Mutations in a minibinder against a bacterial amidase domain

The starting design is a helical minibinder of 88 residues that sits with its C-terminal end against a bacterial N-acetylmuramoyl-L-alanine amidase domain-containing protein. All structures and binding effects described here are computed, not measured.

Target: MKIINKCLIKEEFEEYIKKKRISRKIDKVVLHHTWDTIEQWQKGEVSCNYYKKMYEEKGWESGPHLFVAPEGIWLFTDINIQGTHSNEGNRGSIGIEMVGRYDDRLPSGKVWENTKAVLKVLLTKLNLKLKDIRFHREYNPHKSCPGKAVTKKWLRAQLKNCLI

Starting design: MTPREELERLRDAARRVARVVDALRRGDPSATLADARAAIAEARRVFDEYRRQHPGSPAARDLAEIDFDSADVNPTHVQQQIKFQLFH

Binder residues K83, F84, L86 and F87, on helix 5, and the terminal H88 meet the target around H33 to D36, Y50 to W60, K143 and S144. Binder L7 and R11 on helix 1, with A59 and D62 on helix 3, gather around the target loop bearing H142. Each design is compared with its parent, the best design up to that point. Mutations always refer to the binder.

1. In the F84K variant, the binder's predicted hold on the target is much weaker. The parent's F84 lies against target M54, Y55, K58 and W60, and its backbone hydrogen-bonds to K143. The variant cannot be placed with confidence, so its contacts are unknown. Lysine probably suits this site poorly because it brings a charge to a largely nonpolar patch, next to the target's own positive K58.

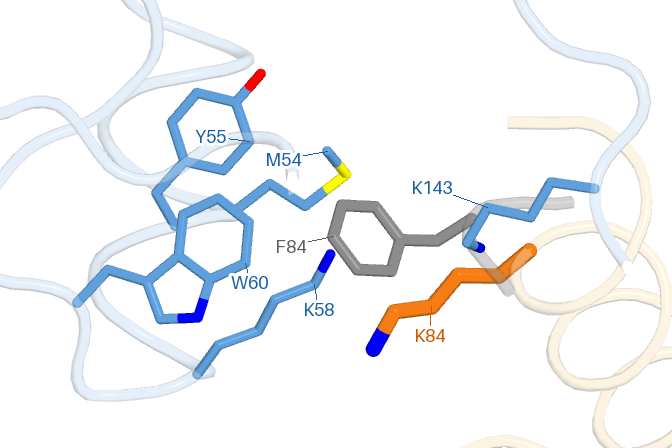
F84K beside target M54, Y55, K58, W60 and K143, with the old side chain in gray, the new one in orange and target residues in blue. Throughout, dashed lines are the polar contacts of just the one model drawn; the description keeps to bonds found in a majority of the models.

2. Binding-wise, the H88F variant is predicted to be improved. H88 rests on target T34 and Y51 and hydrogen-bonds to Y55 and the T34 backbone. Phenylalanine gives up those bonds but packs more widely, against T34, Y51, M54, Y55 and E97, and the backbone bond to K143 persists. Binder L7 loses contact with target P141. The pocket appears to reward a nonpolar ring more than histidine's polar bonds. This design becomes the parent.

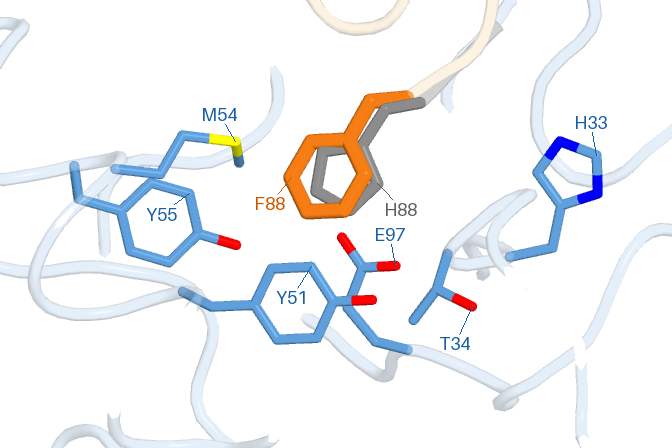
H88F with target H33, T34, Y51, M54, Y55 and E97.

3. For F87N, predicted affinity is diminished versus the parent. Like phenylalanine, asparagine touches target W35 and keeps the backbone hydrogen bond to H33, but the neighboring binder L86 loses its backbone bond to target S144. A small polar side chain probably covers the tryptophan less well and may steady this stretch of backbone less.

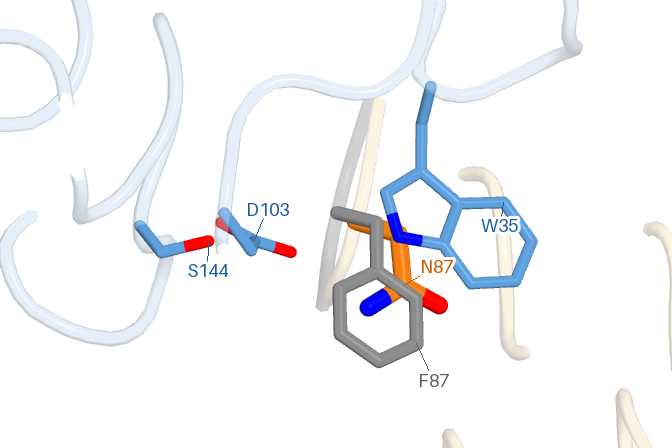
F87N with target W35, D103 and S144.

4. The K83G/F87Y variant, set against the parent, is predicted to be a far weaker binder. In the parent, K83 leans on target W35 and D36, forms a salt bridge with D36 and hydrogen-bonds to Y50, while F87 also lies on W35. The variant has no reliable placement. Glycine removes the side chain and tends to loosen helices, and tyrosine adds a hydroxyl that may not fit, but their effects cannot be separated.

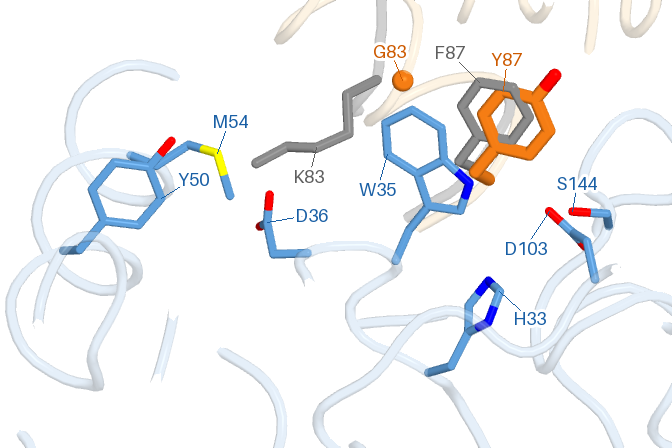
K83G and F87Y with target H33, W35, D36, Y50, M54, D103 and S144.

5. According to the prediction, the R11H variant binds the target better than the parent. In the parent, R11 hydrogen-bonds to the backbone of target P141, H142 and K143. Histidine keeps only the bond to H142 and now also rests against S144. Elsewhere, binder Q80 gains a hydrogen bond to target Y50, and binder F84 loses contact with Y55. A compact, mostly neutral ring may fit this loop better than a long, flexible cation, although the contacts do not settle the cause. R11H is carried forward.

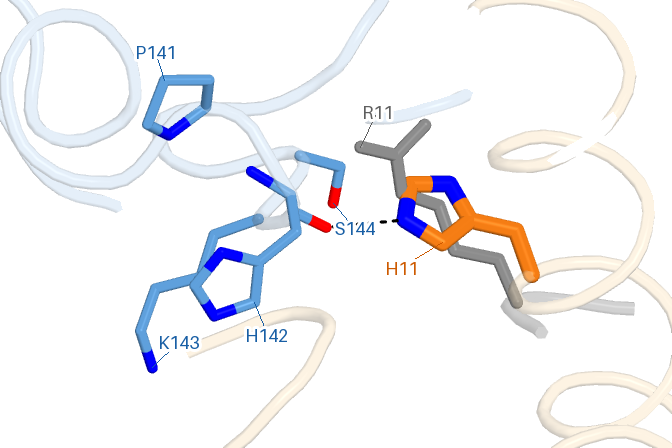
R11H with target P141, H142, K143 and S144.

6. Variant H54N is modelled as roughly affinity-preserving. Position 54 lies in a binder loop, and neither histidine nor asparagine makes lasting contact with the target, which probably explains the indifference. The parent keeps H54.

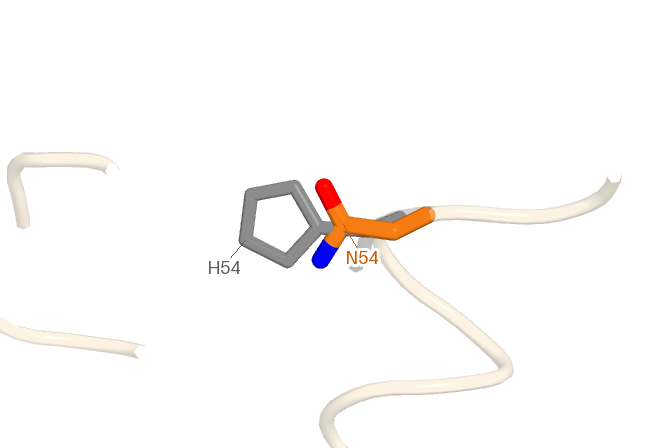
H54N, with no target residue near enough to be drawn.

7. In the F87K variant, the binder's hold on the target is computed to be much weaker. The parent's F87 packs against target W35 and bonds through its backbone to H33, whereas no dependable arrangement emerges with lysine. Together with F87N, this suggests that neither a polar nor a positive side chain can replace the phenyl ring beside the tryptophan.

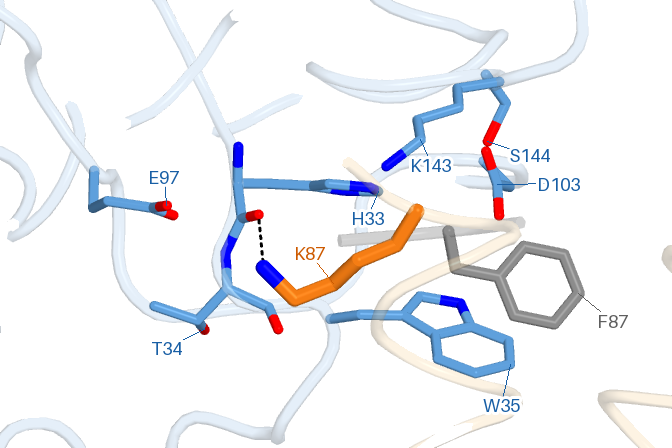
F87K with target H33, T34, W35, E97, D103, K143 and S144.

8. Binding-wise, the F84R variant is predicted to be impaired. F84 covers target M54, K58 and W60, while arginine retains only M54 and the backbone bond to K143. Binder Q79 gains contact with target W35, but binder E8 loses a salt bridge to K148, and binder K83 loses its packing on D36 and its bond to Y50. The penalty is smaller than for F84K, yet both results suggest that this patch prefers an aromatic ring to a cation.

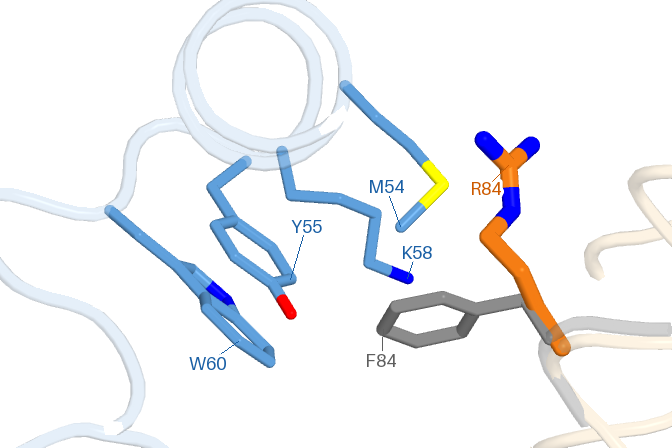
F84R with target M54, Y55, K58 and W60.

9. For D62R, computed affinity falls below the parent's. D62 sits against target H142 and hydrogen-bonds to it. Arginine only grazes H142 and the target's N87, and a new backbone bond from binder Q85 to H142 does not offset the change. A short carboxylate is a natural partner for a histidine ring, and the long positive side chain probably cannot reproduce that pairing.

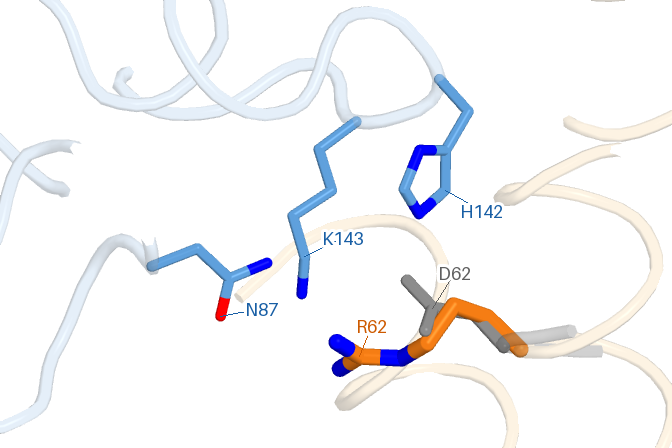
D62R with target N87, H142 and K143.

10. The L7F/Q79F variant, set against the parent, is predicted to be a stronger binder. L7 contacts only target H142, whereas F7 spans P141 and H142. Q79 merely brushes target W35, whereas F79 packs against it. Binder K83 loses its hydrogen bond to target Y50. Each new ring meets a cyclic target side chain and plausibly buries more surface, but neither mutation is tested alone, so the gain belongs to the pair. Both pass into the new parent.

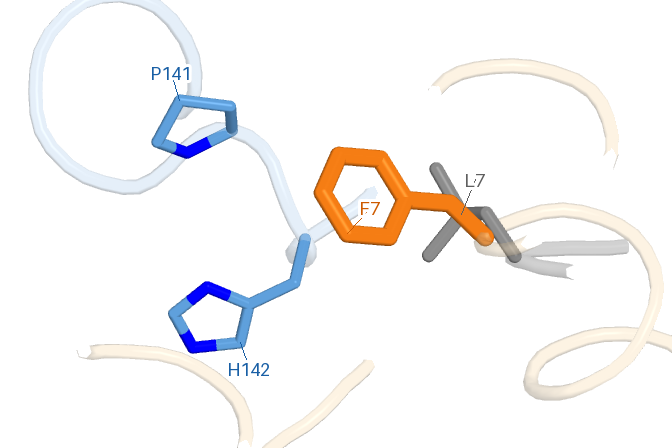
L7F with target P141 and H142.

11. According to the prediction, the D22Q variant binds worse than the parent. D22, on helix 1, forms a salt bridge with target R101, and neutral glutamine hardly reaches that residue. The lost charge pairing is the likely cause.

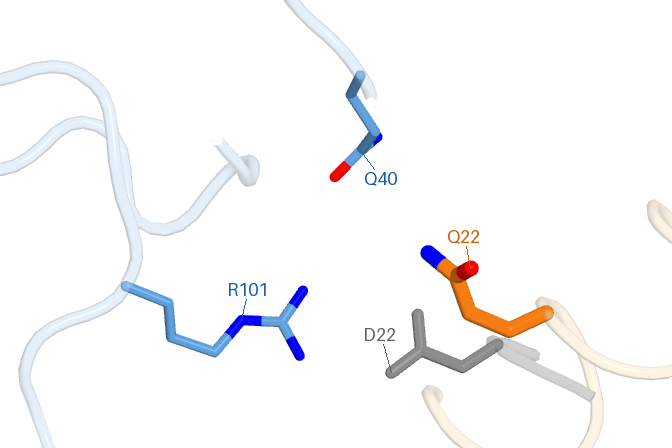
D22Q with target Q40 and R101.

12. Variant K83N is modelled as affinity-lowering. K83 runs along target W35 and D36 and forms a salt bridge with D36. Asparagine still touches W35 but loses D36, probably because it has neither the reach nor the charge of lysine.

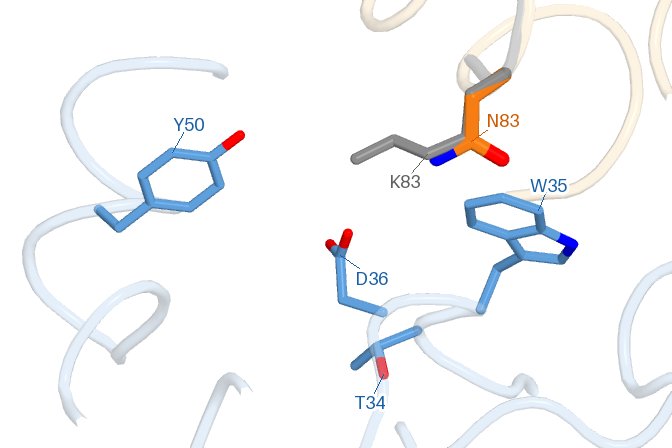
K83N with target T34, W35, D36 and Y50.

13. In the F87L/F88H variant, the binder's expected hold on the target is much weaker. In the parent, F87 lies on target W35 and F88 occupies the pocket of T34, Y51, M54, Y55 and E97. The variant's position is too uncertain to assign contacts. Replacing these adjacent phenyl rings probably weakens the C-terminal anchor, although this design alone cannot apportion the loss.

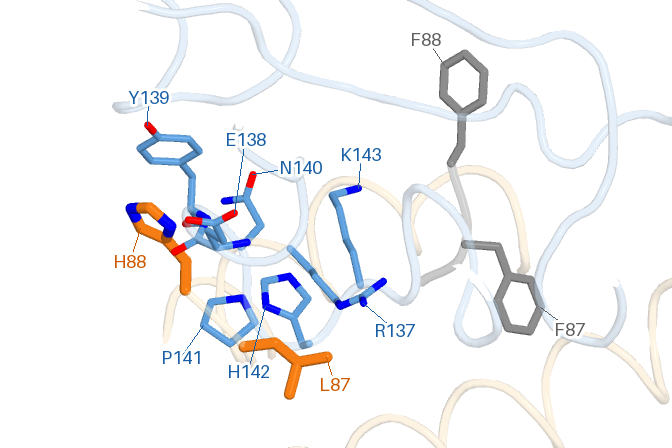
F87L and F88H, with the variant laid onto the parent's pose, shown with target R137, E138, Y139, N140, P141, H142 and K143.

14. Binding-wise, the F88H variant is predicted to be impaired. Histidine keeps target T34, Y51 and the backbone bond to K143, and it hydrogen-bonds to E97, but it loses the packing on M54 and Y55. This agrees with design 2, as nonpolar packing again appears to outweigh a hydrogen bond. The loss is smaller than in design 13, which suggests that F87L adds a penalty there.

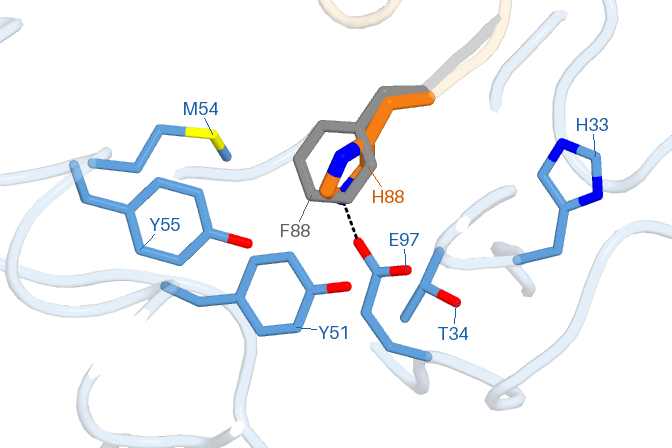
F88H with target H33, T34, Y51, M54, Y55 and E97.

15. For Q80R, predicted affinity stays about level with the parent's. Q80 hydrogen-bonds to target Y50, while arginine forms a salt bridge with target E57 instead. Binder E65 also gains a salt bridge to target K58. These polar exchanges may roughly cancel, and the parent keeps Q80.

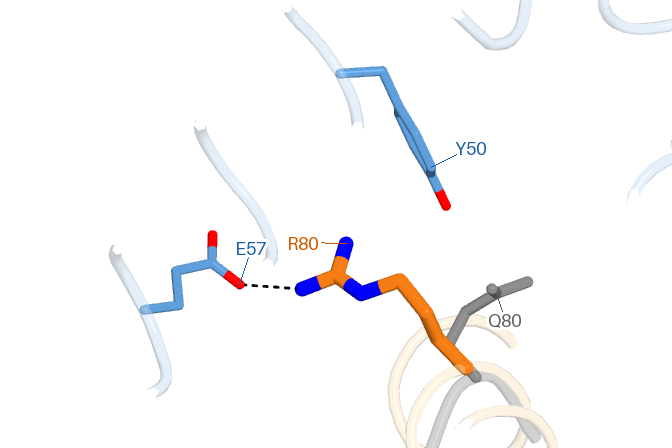
Q80R with target Y50 and E57.

16. The F7Y variant, set against the parent, is predicted to be a roughly equivalent binder. Both rings lie against target P141 and H142, and the hydroxyl adds no new contact, so it seems tolerated without being useful. F7 is retained.

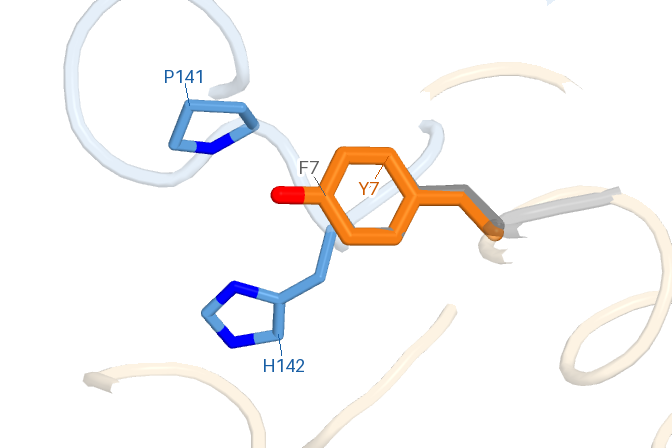
F7Y with target P141 and H142.

The best design overall is design 10, which carries L7F, R11H, Q79F and H88F. It is predicted to bind far better than the starting design, and its interface is modelled with confidence.

Final design: MTPREEFERLHDAARRVARVVDALRRGDPSATLADARAAIAEARRVFDEYRRQHPGSPAARDLAEIDFDSADVNPTHVFQQIKFQLFF

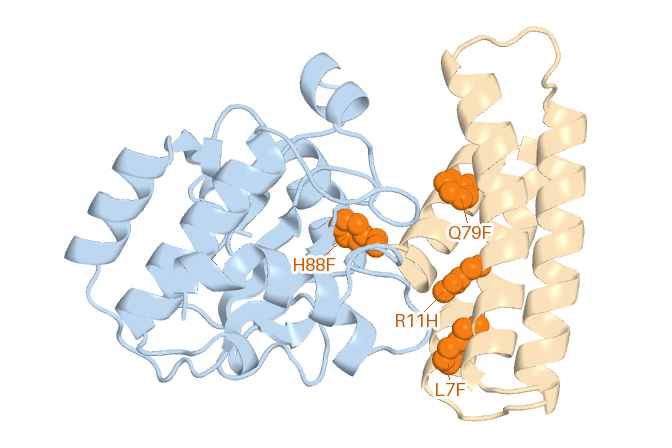
The final complex, with the target in pale blue, the binder in pale orange and side chains that differ from the start as orange spheres.

The predictions favor a binder anchored by phenylalanines at its C-terminal end: F84 on target M54, K58 and W60, F87 on W35, and F88 among T34, Y51, M54, Y55 and E97. Backbone hydrogen bonds from this segment to target H33, K143 and S144 accompany the packing. At the target's P141 to S144 loop, they favor histidine over arginine at binder position 11 and a short acid, D62, against H142. Rings at binder positions 7 and 79 are favored as a pair, with phenylalanine or tyrosine serving at 7.

Complementary charges are favored where binder K83 meets target D36 and binder D22 meets target R101, while binder positions 54 and 80 tolerate the substitutions tried. The predictions weigh against positive side chains at binder positions 62, 84 and 87, asparagine at 87, histidine at 88, and neutral amides in place of D22 or K83.